# Reading a nanobody interface, one mutation at a time

A tyrosine on one of the target's helices offered a broad aromatic face, and three side chains of the starting nanobody (VHH) lay against it. The target was a bacterial polymerase nucleotidyl transferase domain-containing protein, possibly a single domain of it. All structures were computed, and every binding change reflected a model's assessment of the interface rather than a measurement.

Target sequence: MTQAQLLQHIKNHAMDLYGDRFRGLVLYGSVARGEAGEDSDLDLLCLLEGPVDIIRETLRLTGDLYALQLQYLEMPISVKAVDVADYERGAYPLVIEARKEGVLV

Starting nanobody: QVQLQESGGGLVQPGGSLTLSCAASGYTPNILFSGWFRQAPGKENEGVAAIEIRAGDTTYADSVKGRFTISRDNAKDTVYLRMNSLKPEDTAIYYCASLIFNLEGRKVNIYWGQGTQVTVSS

The two are predicted to dock like this:
Amino acid sequence: MTQAQLLQHIKNHAMDLYGDRFRGLVLYGSVARGEAGEDSDLDLLCLLEGPVDIIRETLRLTGDLYALQLQYLEMPISVKAVDVADYERGAYPLVIEARKEGVLV
Amino acid sequence: QVQLQESGGGLVQPGGSLTLSCAASGYTPNILFSGWFRQAPGKENEGVAAIEIRAGDTTYADSVKGRFTISRDNAKDTVYLRMNSLKPEDTAIYYCASLIFNLEGRKVNIYWGQGTQVTVSS
């Protein structure tokens, strides 16, 4: 499975899980910069229409995606849920970083 | 059989500190995430803090950022929540939860503790 195929599968899972609340999937970090090494994670933000309990939704996404992780052994999948309003306004360092370097999937 | 046991709750004055512990027992070969949730009287259950076990990444609810710290001791399969600068609005039952990959069924399950009461009152 290629990275592009994996990203599409992750996006499809998020769309299925959240329906109309799903607002996008953002790839960030070293993979988005083209600087990935052997210790790199596939870093993703799952943007959701608020209100969002980011702890609950991140745990849900992590569990739902673990089957894909088992099929893609090249790097760990790291997904975090984010309120899309917080993303758009750059509410904290993680989303500021992702807005600068991120690629919409 | 995985079981989670919380400890460290109690009564504390505003501005005080507590540390909660969540010990996992049983066979836990692949804990993916651990976290703390809370439920105050008349309110919905809400996430407080989570830690990704492999990478050590932490996530916090806005209401606790800067005051609470989640951490874990990999050797003891124990997750901690250090709570500083406690406020009356932090009064709740605190539950730990862990996502665990179960090899037998090749499935991820969430496990919950029984909860520990934290009361912040003068």
């Amino acid at each position: 499975m290629t990275q592009a195929q994996l990203l599409q599968h992750i996006k499809n899972h998020a769309m299925d899980l959240y329906g109309d609340r799903f607002r996008g999937l953002v790839l960030y970090g070293s993979v988005a910069r083209g600087e990935a090494g052997e210790d790199s994670d596939l870093d993703l933000l799952c943007l959701l229409e608020g209100p969002v309990d980011i702890i609950r939704e991140t745990l849900r996404l992590t569990g739902d995606l673990y089957a894909l992780q088992l099929q893609y052994l090249e790097m760990p999948i790291s997904v975090k849920a984010v309120d899309v309003a917080d993303y758009e306004r750059g509410a904290y360092p993680l989303v500021i970083e992702a807005r600068k370097e991120g690629v919409l999937v | 059989q995985v079981q989670l046991q919380e400890s460290g709750g109690g009564l504390v004055q505003p501005g005080g500190s507590l540390t909660l512990s969540c010990a996992a027992s049983g066979y836990t070969p692949n804990i993916l995430f651990s976290g703390w949730f809370r439920q105050a009287p008349g309110k919905e259950n809400e996430g407080v803090a989570a830690i990704e076990i492999r990478a050590g990444d932490t996530t916090y609810a806005d209401s606790v950022k800067g005051r609470f710290t989640i951490s874990r001791d990999n050797a003891k399969d124990t997750v901690y929540l250090r709570m500083n600068s406690l406020k009356p609005e932090d009064t709740a039952i605190y539950y730990c939860a862990s996502l665990i990959f179960n090899l037998e069924g090749r499935k991820v399950n969430i496990y919950w503790g029984q909860g520990t009461q934290v009361t912040v009152s003068s």

Numbering ran sequentially along each chain, without an antibody numbering scheme. That tyrosine, the target's Tyr66, belonged to a helical surface that also included Ile55, Thr58, Leu59, Thr62, Gly63 and Leu70. The target's Asp41, Asp43, Ser78 and Lys80 made up a polar part of the site, on loop and strand. Each round mutated the current lead, the best nanobody so far, and was judged against it.

## Round 1: p.Pro29Ile

With p.Pro29Ile, predicted binding came out stronger than for the starting design, and the variant became the current lead. Neither proline nor isoleucine at this CDR1 position made steady contact with the target, so the contacts did not explain the gain. Removing proline's backbone constraint may have let the loop settle differently.

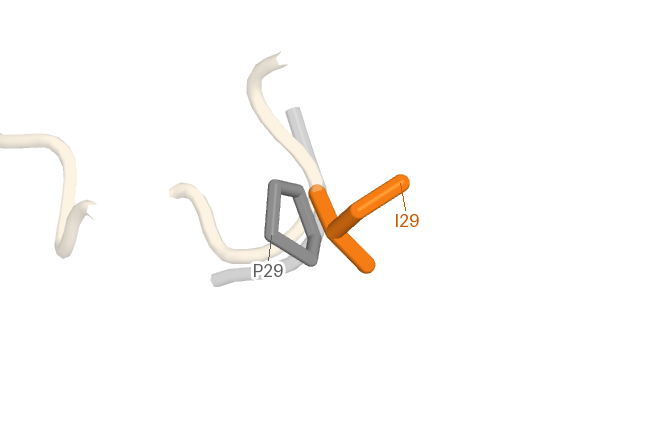
The p.Pro29Ile site, with no target residue near enough to draw; close-ups show the old side chain in gray, the new in orange and target residues in blue. The close-ups each come from a single predicted structure, whose polar contacts are dashed; the text follows the consensus of the predictions, so the two can differ.

## Round 2: p.Ala97Gly

The p.Ala97Gly mutation weakened predicted affinity and was dropped. Ala97, at the base of CDR3, had only grazed the target's Leu59, and glycine made no lasting contact. The binder also lost Asn45's backbone hydrogen bond to the target's Arg56 and Leu99's packing against the target's Leu59. Alanine's small methyl group probably helped hold the surrounding structure in place.

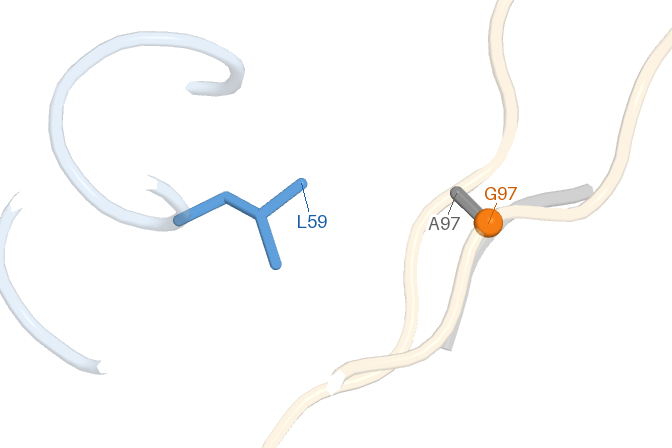
The p.Ala97Gly mutation beside the target's Leu59.

## Round 3: p.Ala97Trp

Predicted affinity for p.Ala97Trp was severely compromised, and the lead kept its alanine. Where that residue had brushed the target's Leu59, tryptophan left the model unable to place the binder with confidence. Together with the glycine result, this suggested a tight space with room for a methyl group but not a double ring.

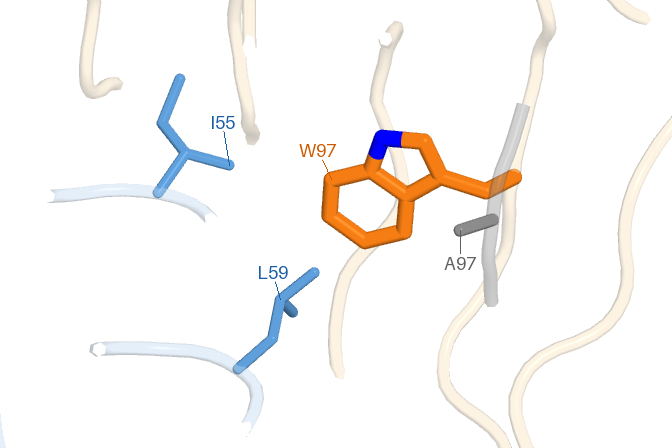
The p.Ala97Trp mutation with the target's Ile55 and Leu59.

## Round 4: p.Arg54Ser

For p.Arg54Ser, the computed verdict was unfavorable, so arginine stayed. In CDR2, Arg54 had formed a salt bridge with the target's Asp41 and rested against its Pro76. Serine kept neither contact. Arginine combines a positive tip with a long chain that can pack, and serine presumably lacked both the charge and the reach.

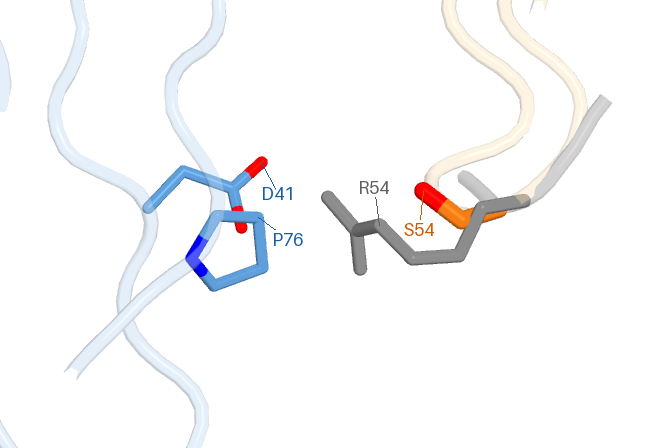
The p.Arg54Ser mutation with the target's Asp41 and Pro76.

## Round 5: p.Phe33Glu

In the modelled complex, p.Phe33Glu sharply reduced affinity and was discarded. Phe33 in CDR1 had packed against the target's Thr58 and Leu59, whereas the glutamate variant had no reliable binding arrangement. Burying a carboxylate means stripping away its water, and this largely nonpolar patch probably offered little in return.

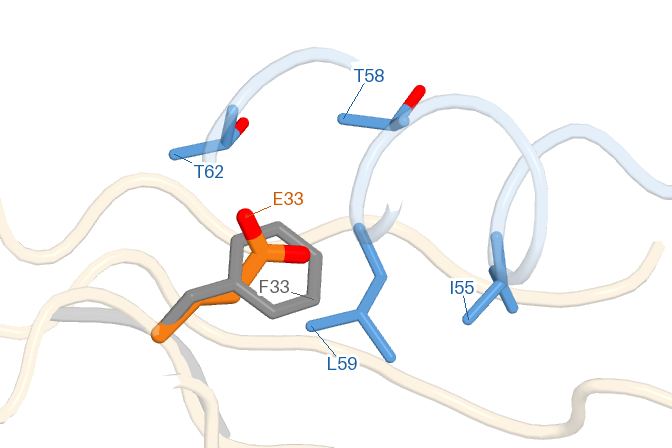
The p.Phe33Glu variant laid onto the earlier design's pose, with the target's Ile55, Thr58, Leu59 and Thr62.

## Round 6: p.Ala55Arg

With p.Ala55Arg, modelled binding came out stronger, and this variant took over as the current lead. Ala55 in CDR2 had made only glancing contact with the target's Asp41. Arginine packed against that residue, formed salt bridges with both Asp41 and Asp43, and hydrogen-bonded to the target's Ser78. It also came near the target's Lys80, a like charge, but reaching the acidic patch apparently outweighed any repulsion.

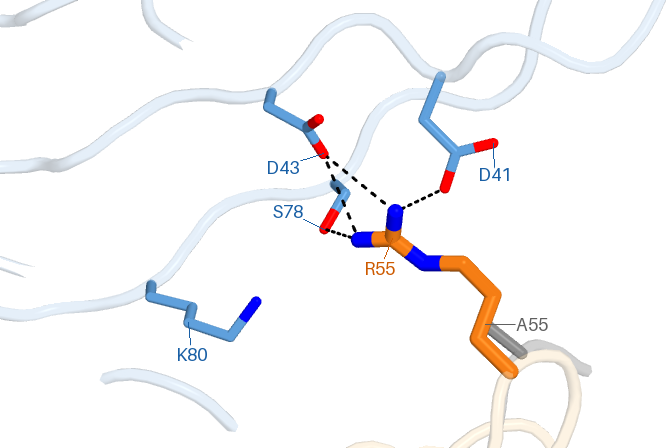
The p.Ala55Arg mutation with the target's Asp41, Asp43, Ser78 and Lys80.

## Round 7: p.Leu99Met

The p.Leu99Met mutation lowered predicted affinity and was not kept. At this CDR3 position, both side chains packed on the target's Leu59, Thr62 and Gly63, so the direct contacts gave no explanation. Elsewhere, the binder's framework Asp62 came close to the target's Asp86. That pairing of negative charges, or methionine's longer, unbranched shape, may have contributed.

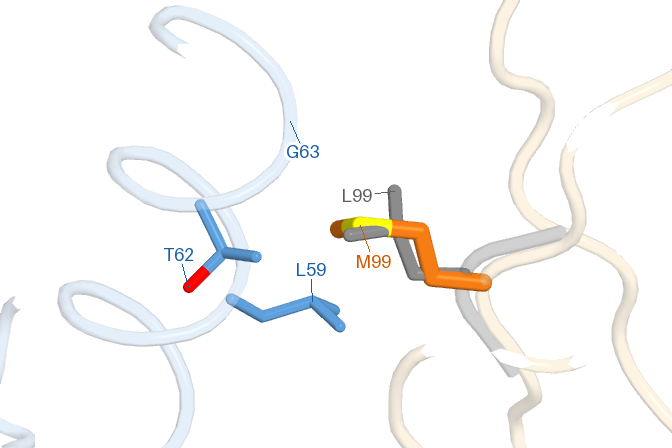
The p.Leu99Met mutation with the target's Leu59, Thr62 and Gly63.

## Round 8: p.Val108Pro

Predicted affinity for p.Val108Pro was essentially unaltered, and the lead kept valine. Both residues at this CDR3 position lay against the target's Tyr66, although the binder's Phe101 lost touch with the target's Leu70 in the variant. Proline's compact, nonpolar ring seemed an adequate substitute against the tyrosine.

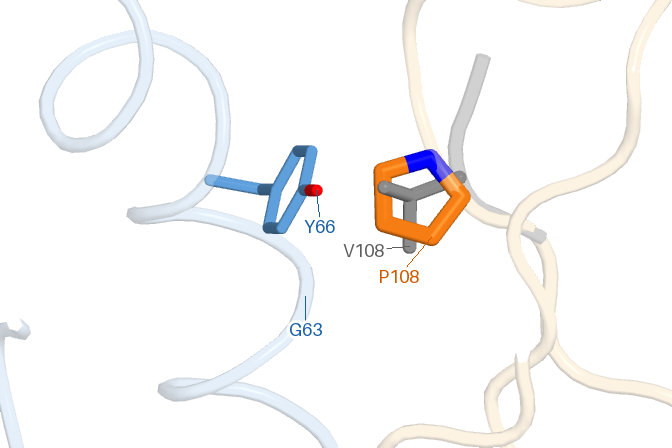
The p.Val108Pro mutation with the target's Gly63 and Tyr66.

## Round 9: p.Asp57Ser

For p.Asp57Ser, the predicted effect on binding was unfavorable, and aspartate remained. Asp57 in CDR2 had formed a salt bridge with the target's Lys80, which serine replaced with a hydrogen bond. A neutral hydroxyl was probably a poorer partner for lysine, especially with the binder's positive Arg54 and Arg55 in the same loop.

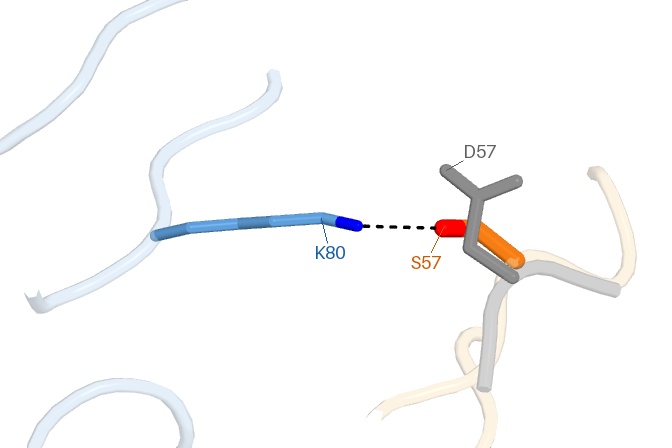
The p.Asp57Ser mutation beside the target's Lys80.

## Round 10: p.Phe33Met

In the modelled complex, p.Phe33Met enhanced affinity and was carried forward into the current lead. Methionine kept phenylalanine's packing on the target's Thr58 and Leu59 and added Thr62. Still nonpolar, unlike glutamate, but more flexible than an aromatic ring, it plausibly followed the helix surface more closely.

Elsewhere, the binder's Arg55 was no longer close to the target's Lys80, and its Ile110 lost contact with the target's Leu59. The binder's Asp62 again approached the target's Asp86, which showed that this pairing did not by itself prevent a predicted gain.

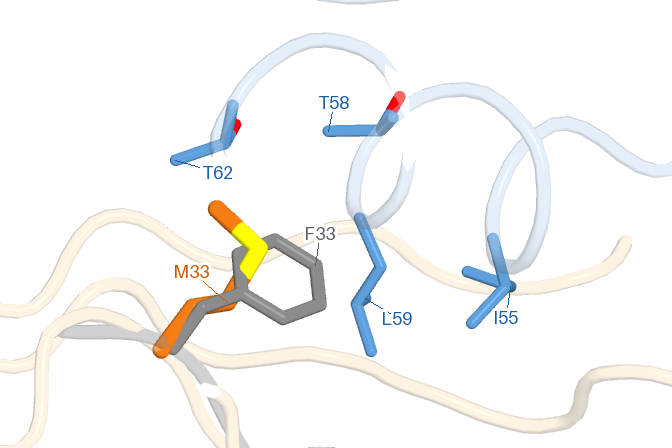
The p.Phe33Met mutation with the target's Ile55, Thr58, Leu59 and Thr62.

## Round 11: p.Arg55Lys

With p.Arg55Lys, predicted binding came out about equal to the current lead's, so arginine stayed. Lysine preserved the packing and salt bridge with the target's Asp41 but gave up Asp43 and Ser78. The bridge between the binder's Asp57 and the target's Lys80 also disappeared. That these losses cost so little suggested that the main benefit at position 55 was a long, positive side chain reaching Asp41. It also cautioned against explaining round 9 by one salt bridge alone.

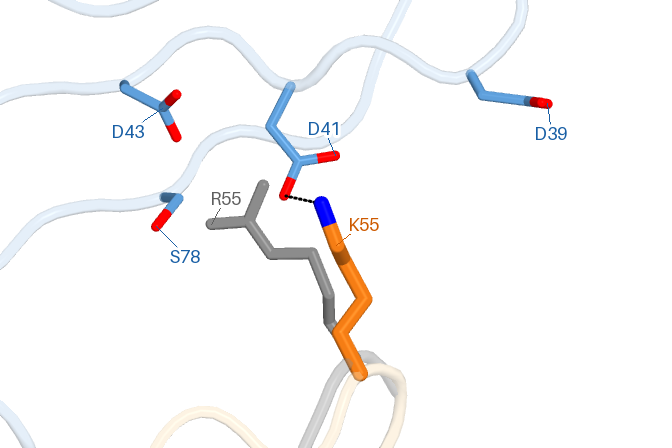
The p.Arg55Lys mutation with the target's Asp39, Asp41, Asp43 and Ser78.

## Round 12: p.Phe101Leu

The p.Phe101Leu mutation left predicted affinity much as it was and was not adopted. Phe101 in CDR3 had spanned the target's Tyr66 and Leu70, while leucine reached only Tyr66. The binder's Leu99 gained packing on the target's Leu59, and its Val108 lost contact with the target's Gly63. As in round 8, the Leu70 contact seemed dispensable while Tyr66 stayed covered.

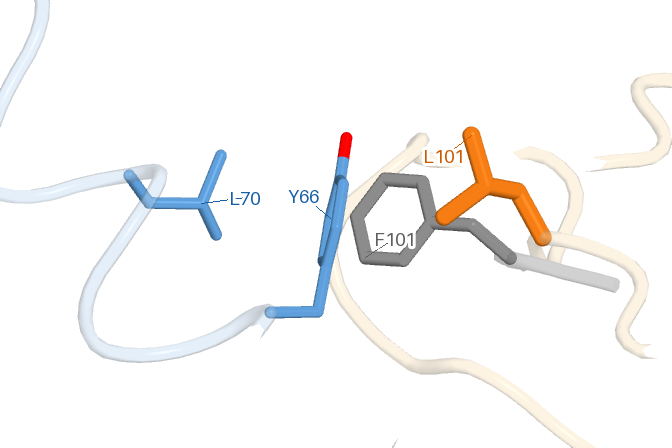
The p.Phe101Leu mutation with the target's Tyr66 and Leu70.

## Round 13: p.Thr58Ser

Computed affinity for p.Thr58Ser was about unchanged, and the lead kept threonine. The binder's Thr58, in CDR2, had only skimmed the target's Lys80, and serine did the same. The deleted methyl group apparently did little at the interface.

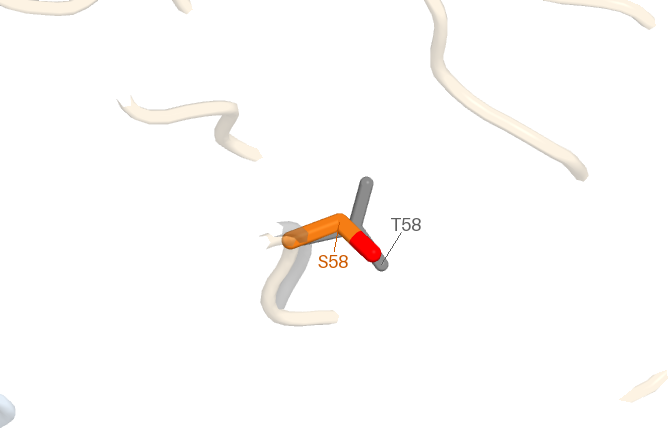
The p.Thr58Ser site, with no target residue near enough to draw.

## Round 14: p.Leu99Ile

For p.Leu99Ile, the predicted verdict was neutral, and leucine stayed. In the current lead, Leu99 packed on the target's Thr62 and Gly63, whereas isoleucine leaned on Leu59 instead. Moving the branch point seemed to exchange one patch of the helix for another of similar value.

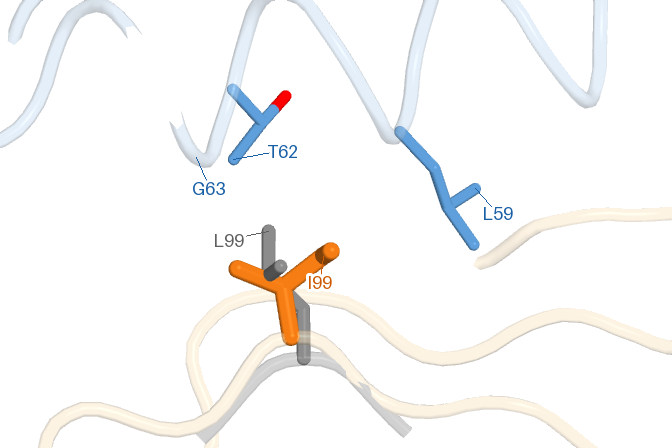
The p.Leu99Ile mutation with the target's Leu59, Thr62 and Gly63.

## Round 15: p.Leu99Val

In the modelled complex, p.Leu99Val was roughly affinity-neutral and did not displace the lead. Valine kept leucine's contact with the target's Thr62 and traded Gly63 for Leu59, which the binder's Ile110 now also touched. A smaller branched side chain appeared sufficient, perhaps helped by that extra packing.

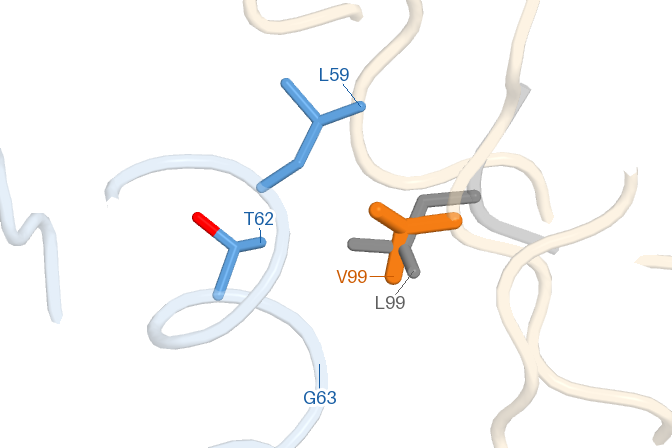
The p.Leu99Val mutation with the target's Leu59, Thr62 and Gly63.

## Round 16: p.Leu32Arg

With p.Leu32Arg, predicted binding came out weaker than for the current lead, which kept leucine. Leu32 in CDR1 had packed on the target's Tyr66, and arginine both packed there and added a hydrogen bond. However, the binder's Arg55 came near the target's Lys80 again, and its Phe101 lost the target's Leu70. Both shifts had been tolerated before, so the likelier cost was placing a charge in a nonpolar cluster.

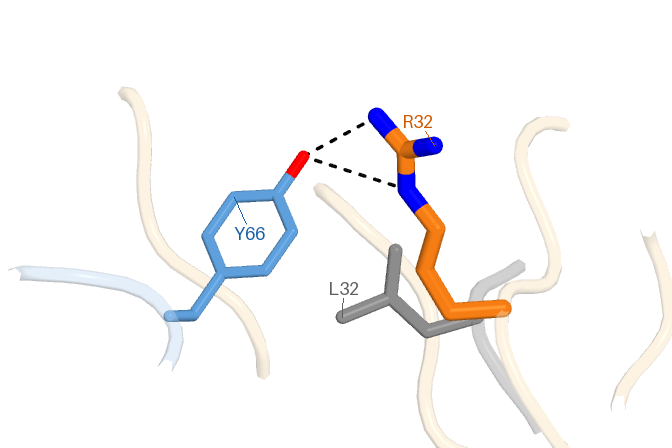
The p.Leu32Arg mutation beside the target's Tyr66.

## Round 17: p.Leu99Phe

The p.Leu99Phe mutation greatly weakened predicted affinity and was rejected. Phenylalanine kept leucine's contact with the target's Gly63 but exchanged Thr62 for Leu59, and the binder's Asp57 lost its salt bridge to the target's Lys80. Similar changes had cost little in other rounds, so the contacts alone did not explain so large a drop. Shape was a plausible cause: leucine, isoleucine and valine fared alike, longer methionine did worse, and the bulky ring did far worse.

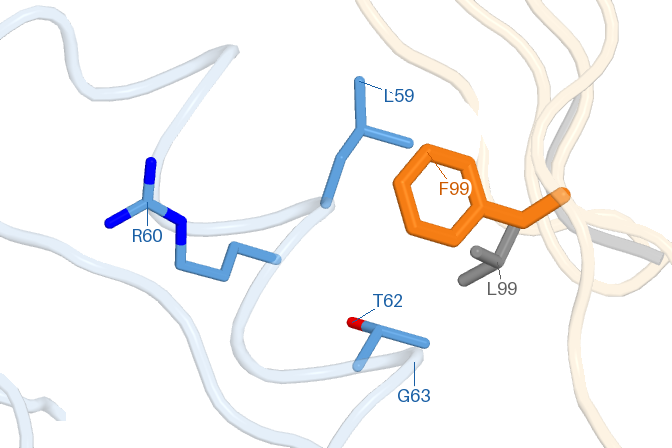
The p.Leu99Phe mutation with the target's Leu59, Arg60, Thr62 and Gly63.

## The resulting design

The best design overall was the lead from round 10, p.Pro29Ile + p.Phe33Met + p.Ala55Arg. Its interface was modelled with confidence, and its predicted binding was far better than the starting nanobody's.

Final nanobody: QVQLQESGGGLVQPGGSLTLSCAASGYTINILMSGWFRQAPGKENEGVAAIEIRRGDTTYADSVKGRFTISRDNAKDTVYLRMNSLKPEDTAIYYCASLIFNLEGRKVNIYWGQGTQVTVSS

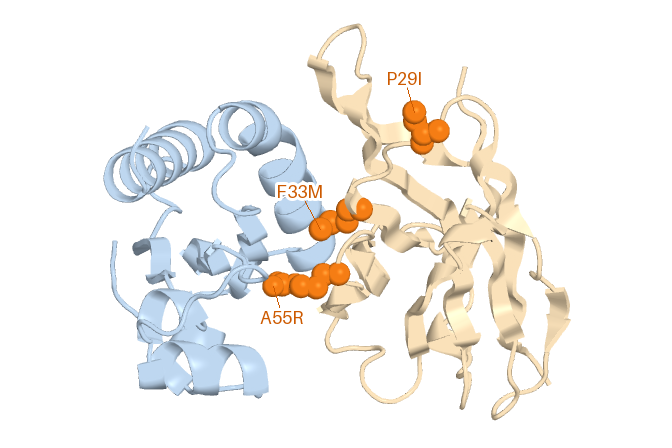
The whole final complex, with the target in pale blue, the binder in pale orange and side chains that differ from the start as orange spheres.

## What this target wanted from a binder

Along the target's helical surface, the predictions favored nonpolar side chains of the right shape. Methionine did best of those tried at binder position 33, against the target's Thr58, Leu59 and Thr62. Position 99 suited a compact, branched aliphatic residue, and position 97 suited alanine. The binder's Leu32, Phe101 and Val108 covered the target's Tyr66, with leucine tolerated at 101 and proline at 108. Away from the contacts, isoleucine was preferred to proline at 29.

On the polar side, the predictions favored complementary charges in CDR2: arginine at 54 and arginine or lysine at 55 for the target's Asp41, and aspartate at 57 for its Lys80. The binder's Phe37, Asn45, Gly47, Ala50 and Thr59 also engaged the target from Asp53 to Leu59, but were never varied, so their preferences remained unknown.

The predictions argued against charge at binder positions 32 and 33, glycine or tryptophan at 97, methionine or phenylalanine at 99, and trimming the charged residues at 54 and 57 to serine.